# Fitting a nanobody to an actinomycete thioredoxin

How can a nanobody grip a surface that mixes strands, loops and helices? This site on an actinomycete thioredoxin presents both greasy and polar groups. Covering the former releases water favorably, while burying the latter carries a cost unless they find new hydrogen-bond partners.

Target sequence: MTMTLDNHDETVKDGIVLIDFWAEWCGPCKRFGPVFEKVSAANEDAVFAKVDTEDQQELAAKYGVTSIPTLVIYRDGIPVFGQPGALPESALTDVLGQVRELDMEQTRAQYEEQLKEAGRA

Starting nanobody: QVQLVESGGGLVQAGGSLRLSCAASGYTSILFGMGWYRQAPGKERELVAGIFLVTGIKYYADSVKGRFTISRDNAKNTVYLQMNSLKPEDTAVYYCAAKDPEKLLYVYWGQGTQVTVSS

Folding the sequences together gives this model.
């Protein structure tokens, strides 16, 4: 699906959501796109979304995107993976498998604790 | 804010091992991820291995799978890269990187540590 500033929050709040940040001028993005689509076809229980960083500059800025392609994965509204650079199919599939095995009660507790510690500075 | 200090680089013969360390300091722990990138002369910086600290999810480039292992010390904001069976092609400056807790894709970079693998 195409992700925009307007639909981002609703999309990421539930389930597993993968976000590919890309642009038309980006050669490596064009090579990663087919990998992303192929993995999407094998994982219909997850949302595969794309952000065109030329079109969605404010959304890209909120994430602090400094290079593309970049992949972010959410599960149940929590960012559980973020990685600049293209992943080969095997790595993307492996990461997605790890996301599915997360203990989300523990993960949410750890995430909230780390946000609190980051705010103490 | 976040300060990253790499150590463990150096010169080693092909087939040898090195262990890189990256300690994060400044004010608080790094929340989301730390990883290792490398850049050889005349080449683009490439991801080597990463770990997402909240979840323990790990990633390896295909070129280093089975030879390199990333790990973390949960009591310290430190990640390690164990590099075994080193090849001359692994020669590069290795950079530690960490992700900003608020801007998930903003990356802080260390100064780099040279790894040289002689044949």
């Amino acid at each position: 699906m195409t992700m925009t500033l307007d639909n981002h929050d609703e999309t990421v709040k539930d389930g597993i959501v993968l976000i590919d940040f890309w642009a038309e001028w980006c050669g490596p993005c064009k090579r990663f796109g087919p990998v992303f689509e192929k993995v999407s076809a094998a994982n219909e229980d997850a949302v595969f979304a794309k952000v065109d960083t030329e079109d969605q500059q404010e959304l890209a800025a909120k994430y602090g995107v400094t290079s593309i392609p970049t992949l972010v994965i959410y599960r149940d509204g929590i960012p559980v993976f973020g990685q600049p650079g293209a992943l080969p199919e095997s790595a993307l599939t492996d990461v997605l498998g790890q996301v599915r095995e997360l203990d989300m009660e523990q993960t949410r507790a750890q995430y909230e604790e780390q946000l609190k510690e980051a705010g103490r500075a | 804010q976040v300060q990253l200090v790499e150590s463990g680089g150096g010169l080693v013969q092909a087939g040898g091992s090195l262990r890189l360390s990256c300690a994060a300091s400044g004010y608080t722990s790094i929340l989301f991820g730390m990883g290792w990138y490398r850049q050889a002369p005349g080449k683009e910086r490439e991801l080597v291995a990463g770990i997402f600290l909240v979840t323990g999810i790990k990633y390896y480039a295909d070129s280093v799978k089975g030879r390199f292992t990333i790990s973390r010390d949960n009591a310290k904001n430190t990640v390690y890269l164990q590099m075994n069976s080193l090849k001359p092609e692994d020669t590069a400056v290795y950079y530690c990187a960490a992700k900003d807790p608020e801007k998930l894709l903003y990356v802080y970079w260390g100064q780099g540590t040279q790894v040289t693998v002689s044949s």

Both chains are numbered sequentially, without an antibody numbering scheme. All structures are computed, and every effect comes from comparing modelled interfaces, not from measurement. Each variant is built on and compared with the template, the best design so far. Mutations are always in the binder.

## 1. Val107Gln

What does a polar amide in place of this CDR3 valine do?

Predicted binding is essentially unchanged, and the starting design remains the template. Neither version settles into a reliable position on the target, so there are no trustworthy contacts to interpret.

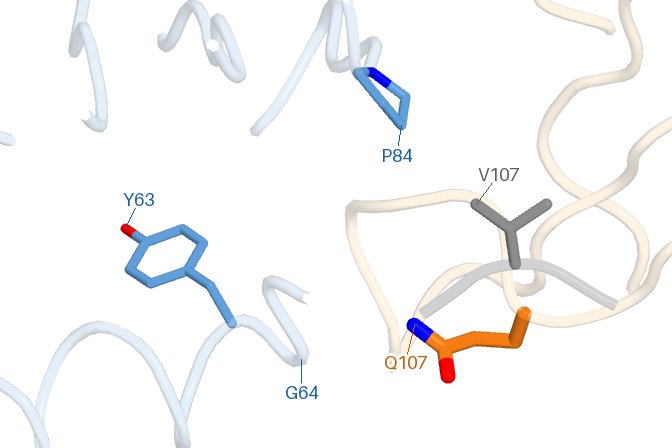
Val107Gln near target Tyr63, Gly64 and Pro84, with the old side chain gray, the new one orange and target residues blue. The close-ups each come from a single predicted structure, whose polar contacts are dashed; the text follows the consensus of the predictions, so the two can differ.

## 2. Leu31Val and Phe32Tyr

How does CDR1 respond to a shorter aliphatic side chain and an added hydroxyl?

The pair is expected to make little difference and is not kept. Binder Tyr32 hydrogen-bonds to the backbone of target Pro79 and rests against target Tyr111, while binder Val31 grazes target Gln114. The template's placement is too uncertain to say what these contacts replace.

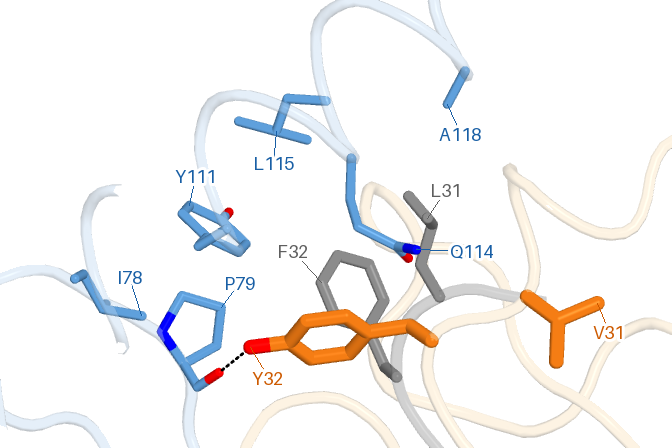
Phe32Tyr and Leu31Val with target Pro79, Tyr111 and Gln114.

## 3. Leu31Ile and Lys99Ile

What follows from placing isoleucine in both CDR1 and CDR3?

The modelled interface improves, and this variant becomes the template. Where the starting design has no dependable placement, binder Ile31 now brushes target Gln114 and binder Ile99 brushes target Gly82. Such faint contacts explain little. Removing a charge that is costly to bury may help, but the mutations' contributions cannot be separated.

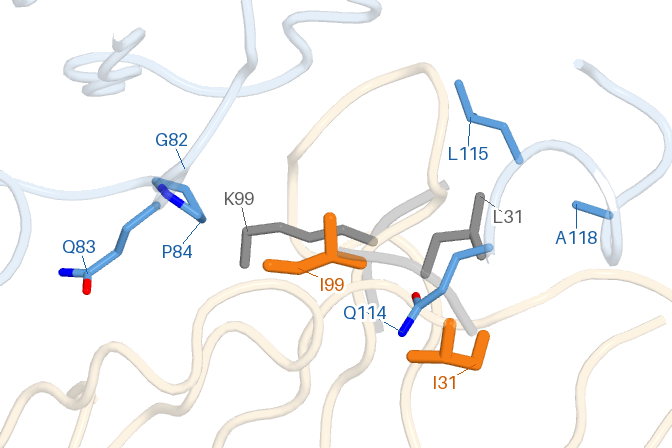
Lys99Ile and Leu31Ile with target Gly82, Gln83, Pro84 and Gln114.

## 4. Phe52Ile and Tyr106Leu

What happens when aromatic rings in CDR2 and CDR3 give way to aliphatic side chains?

The variant is predicted to bind more tightly, and both mutations enter the template. Binder Phe52 lies against target Val80 and Phe81, whereas Ile52 meets only Phe81. Binder position 106 exchanges the tyrosine's contact with target Gln83 and Pro84 for a main-chain hydrogen bond to target Gly64.

Meanwhile, binder Ile57 leaves target Phe81, and binder Phe32 moves from target Tyr111 and Gln114 onto the nonpolar Pro79, Val80 and Phe81. The smaller side chains may let the loops seat differently, though neither mutation earns the credit alone.

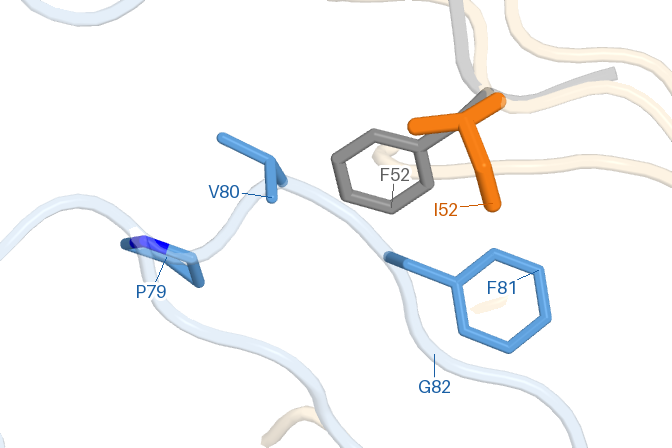
Phe52Ile beside target Pro79, Val80, Phe81 and Gly82.

## 5. Ile30Val

Does one carbon matter at this CDR1 position?

The prediction hardly moves, so Ile30 stays. The isoleucine leans on target Gln114, and valine reaches target Glu117 as well. These polar helix residues probably offer little reward for either hydrocarbon shape.

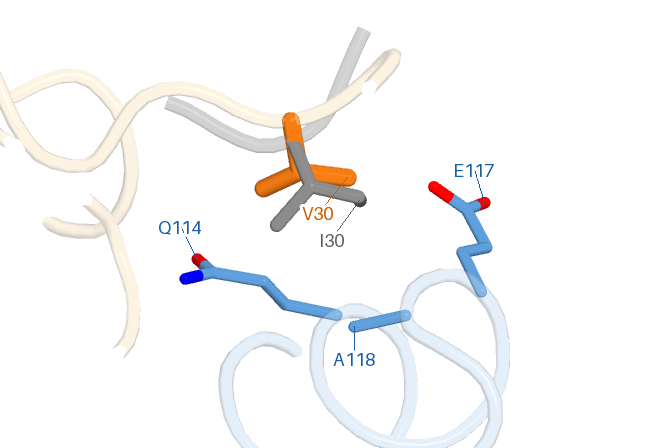
Ile30Val with target Gln114, Glu117 and Ala118.

## 6. Leu104Val

What is the effect of shortening this CDR3 leucine?

Binding is expected to stay about the same, and Leu104 is retained. Valine preserves nonpolar contact with target Tyr63 and Pro79 but loses target Val72 and the main-chain hydrogen bond to Tyr63. Binder Thr55 also loses its bond to the backbone of target Val80. The contacts do not explain why these losses cost so little.

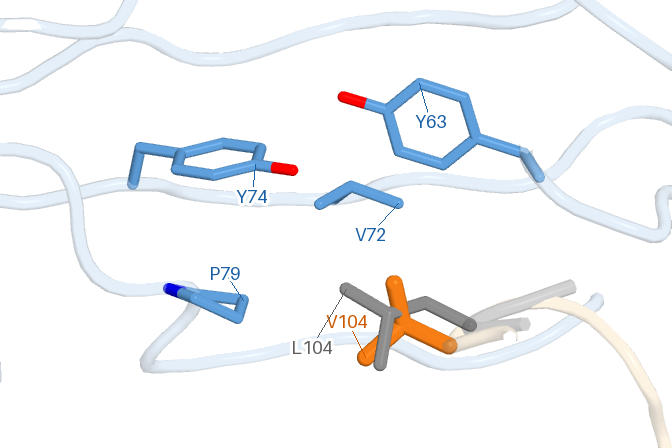
Leu104Val among target Tyr63, Val72, Tyr74 and Pro79.

## 7. Gly56Ser

How does a small side chain affect this CDR2 glycine site?

It is expected neither to help nor to hurt, and the template stands. Glycine and serine both only skim target Gln98, so the hydroxyl apparently finds no useful partner.

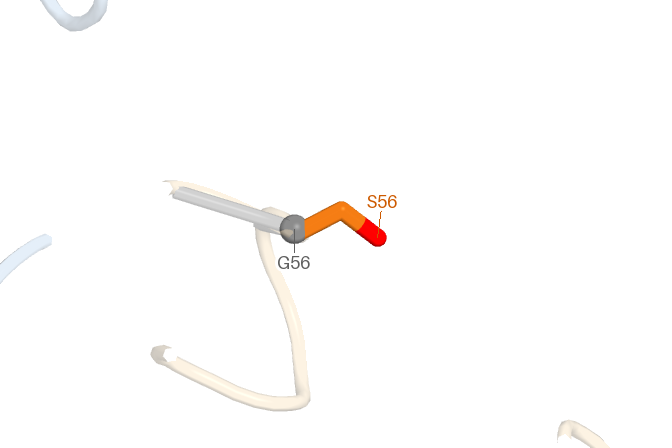
Gly56Ser, with no target residue close enough to be drawn.

## 8. Tyr27Met and Thr28Ser

What comes of removing a ring and a methyl group early in CDR1?

The modelled interface is about as good as before, and neither mutation is adopted. Binder position 27 makes no consistent target contact as tyrosine or methionine, and Ser28 gives up only the threonine's faint touch on target Glu117. There seems to be little to lose here in this template.

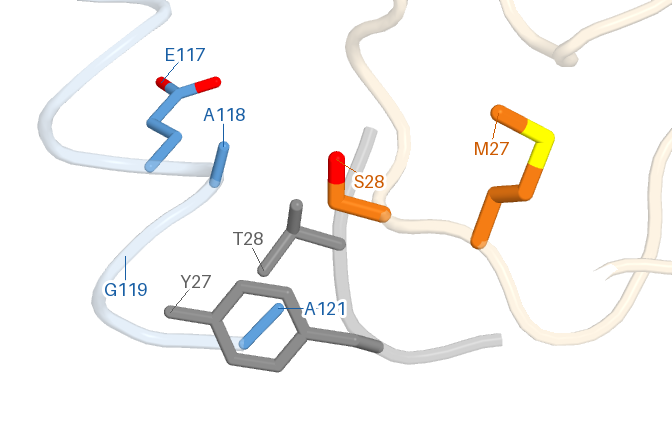
Thr28Ser and Tyr27Met near target Glu117, Ala118 and Gly119.

## 9. Ile52Phe and Lys103Ser

What results from restoring the CDR2 phenylalanine while shortening a CDR3 lysine?

Together they are predicted to impair binding, so both are discarded. Binder Phe52 again spans target Val80 and Phe81, and binder Phe32 loses both. Binder Ile57 regains target Phe81, and binder Ile99 gains target Gly82. Where binder Lys103 lies along target Tyr63 and Gly64, serine only grazes them and target Lys62, and binder Leu104 loses its main-chain bond to Tyr63.

Read alongside variant 4, this suggests that the binder's rings at 32 and 52 compete for one patch. The serine could also be responsible.

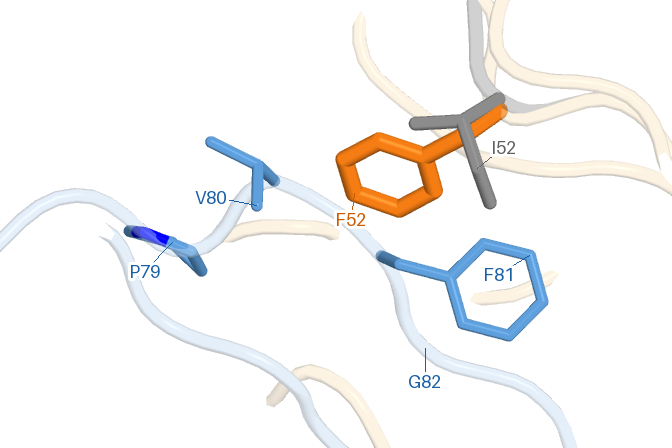
Ile52Phe with target Pro79, Val80, Phe81 and Gly82.

## 10. Pro101Leu

How does exchanging a CDR3 proline for leucine affect the fit?

This mutation is predicted to improve binding and joins the template. Proline has no persistent target contact, whereas leucine nestles against Tyr111, Gln114 and Leu115 on the target's C-terminal helix. Its longer reach plausibly buries the nonpolar faces of that tyrosine and leucine.

The backbones of binder Ser29 and Ile31 also gain hydrogen bonds to target Gln114 as binder Ile30 lets go of it, and binder Leu47 meets target Gln83. Part of the benefit may therefore be indirect.

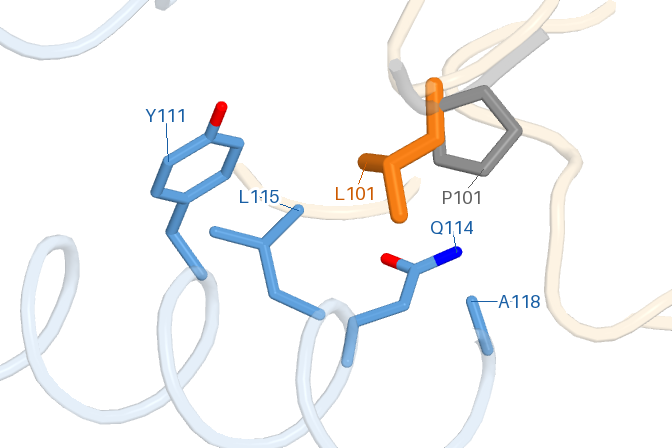
Pro101Leu with target Tyr111, Gln114, Leu115 and Ala118.

## 11. Leu105Gly

What happens when this CDR3 position has no side chain at all?

The modelled interface improves greatly, making this the new template. Leucine contacts target Phe21, Tyr63, Val65 and Thr70, and glycine gives up all that packing. It keeps the main-chain pairing with target Tyr63 and Thr66, although further hydrogen bonds to Thr66 from the binder backbone at 105 and 107 disappear. Binder Leu47 also leaves target Gln83.

These losses cannot account for the gain. Leucine may be crowded here, or glycine may permit backbone angles that let the loop pair with less strain.

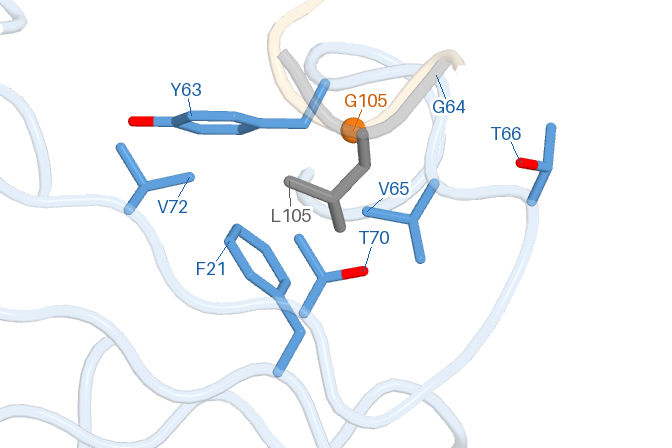
Leu105Gly with target Phe21, Tyr63, Val65, Thr66 and Thr70.

## 12. Lys103Phe

How does an aromatic ring compare with lysine at this CDR3 position?

The two are level in predicted binding, and lysine stays. Phenylalanine keeps the contact with target Tyr63 but not with Gly64. Extra hydrophobicity seems to earn nothing here.

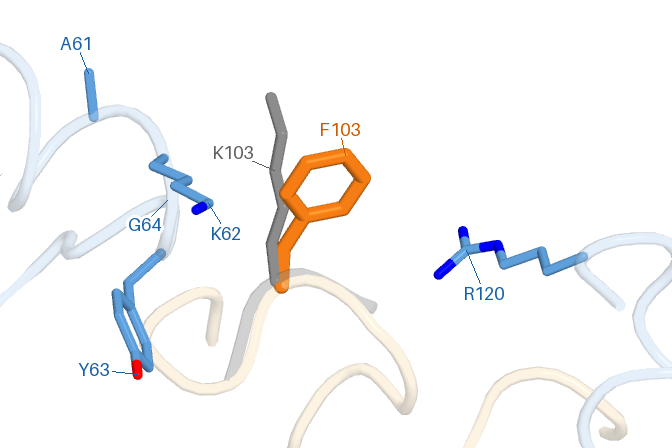
Lys103Phe beside target Lys62, Tyr63 and Gly64.

## 13. Lys103Glu

What does reversing the charge at the same position do?

No appreciable change is predicted, and the template is unaltered. Glutamate lies along target Tyr63 and Gly64 just as lysine does. With phenylalanine also tolerated, enough length to cover Tyr63 may matter more than charge. That would fit the serine in variant 9, though it is never tested alone.

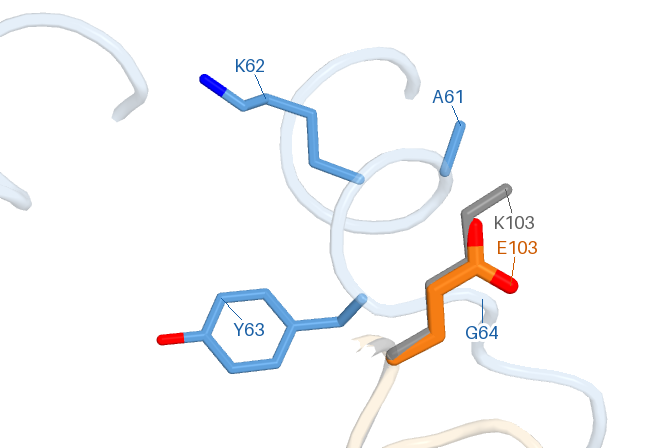
Lys103Glu beside target Lys62, Tyr63 and Gly64.

## 14. Val107Leu

Does the size of this aliphatic CDR3 residue matter?

The mutation is expected to be roughly neutral and is not carried forward. Either side chain touches target Pro84. With leucine, however, binder Tyr37 and Ile99 lose their packing against that proline, and binder Leu104 loses its packing against target Tyr63. The larger group may simply displace its neighbors.

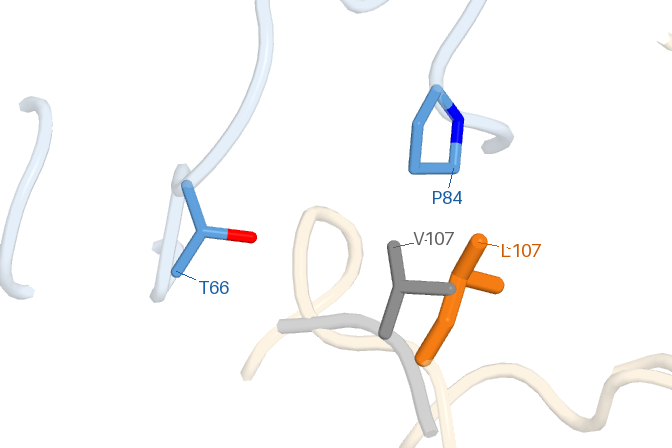
Val107Leu with target Thr66 and Pro84.

## 15. Thr55Ser

What role does the methyl group of this CDR2 threonine play?

Removing it leaves predicted binding much the same, so Thr55 remains. Serine preserves the hydrogen bond to the backbone of target Val80 and the contacts with target Val80 and Leu102. Binder Ile57 now reaches that leucine too. The methyl appears dispensable.

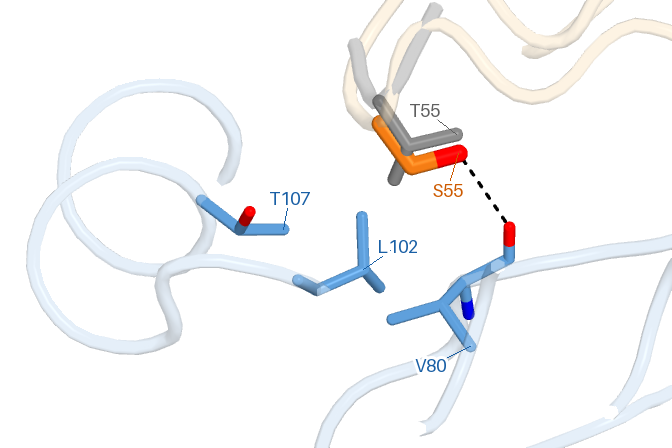
Thr55Ser with target Val80, Leu102 and Thr107.

## 16. Thr55Asn and Tyr59Phe

How does CDR2 fare with an amide at one position and no hydroxyl at another?

The modelled interface holds steady, and the template is kept. Binder Asn55 maintains the bond to the target Val80 backbone and the contact with target Leu102, but no longer packs against Val80. Binder Phe59 covers target Phe81, Gln83 and Val95 as tyrosine does, suggesting that the ring does the work. Binder Ile57 shifts from target Val95 to Leu102.

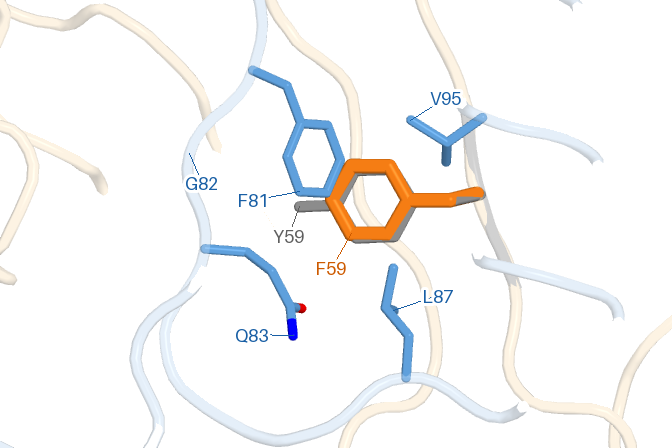
Tyr59Phe with target Phe81, Gln83 and Val95.

## What the predictions favor

The best design is variant 11, which carries Leu31Ile, Phe52Ile, Lys99Ile, Pro101Leu, Leu105Gly and Tyr106Leu. It has a confidently modelled interface and is predicted to bind far better than the starting nanobody.

Final sequence: QVQLVESGGGLVQAGGSLRLSCAASGYTSIIFGMGWYRQAPGKERELVAGIILVTGIKYYADSVKGRFTISRDNAKNTVYLQMNSLKPEDTAVYYCAAIDLEKLGLVYWGQGTQVTVSS

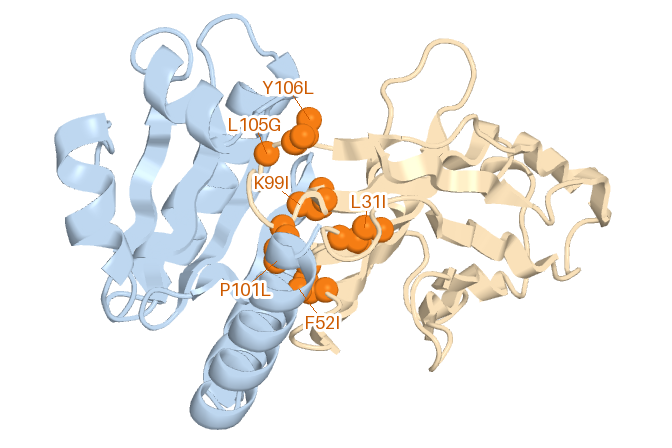
The final complex, with the target pale blue, the binder pale orange and side chains that differ from the start as orange spheres.

The predictions favor a CDR3 whose backbone at 104 to 106 pairs with target Tyr63, Gly64 and Thr66, with glycine at binder 105. They also favor leucine at binder 101, against target Tyr111 and Leu115, while the CDR1 backbone bonds to target Gln114.

Nonpolar side chains cover the target stretch from Pro79 to Pro84: binder Phe32, Ile52 and an aromatic ring at 59 gather around target Phe81, and binder Ile99, Val107 and Trp109 around target Pro84. Binder 55 suits a small hydrogen-bonding residue facing the target Val80 backbone, while 103 accepts long side chains of either charge or a ring. The framework adds polar contacts that no variant tests, including hydrogen bonds from binder Tyr37 to target Gln83 and Pro84, and a salt bridge from binder Glu44 to target Arg31.

In the binder, the predictions argue against proline at 101, leucine at 105, and Phe52 combined with Ser103. They also caution against choosing a side chain just because it touches more of the target, since the largest predicted gain comes from removing one.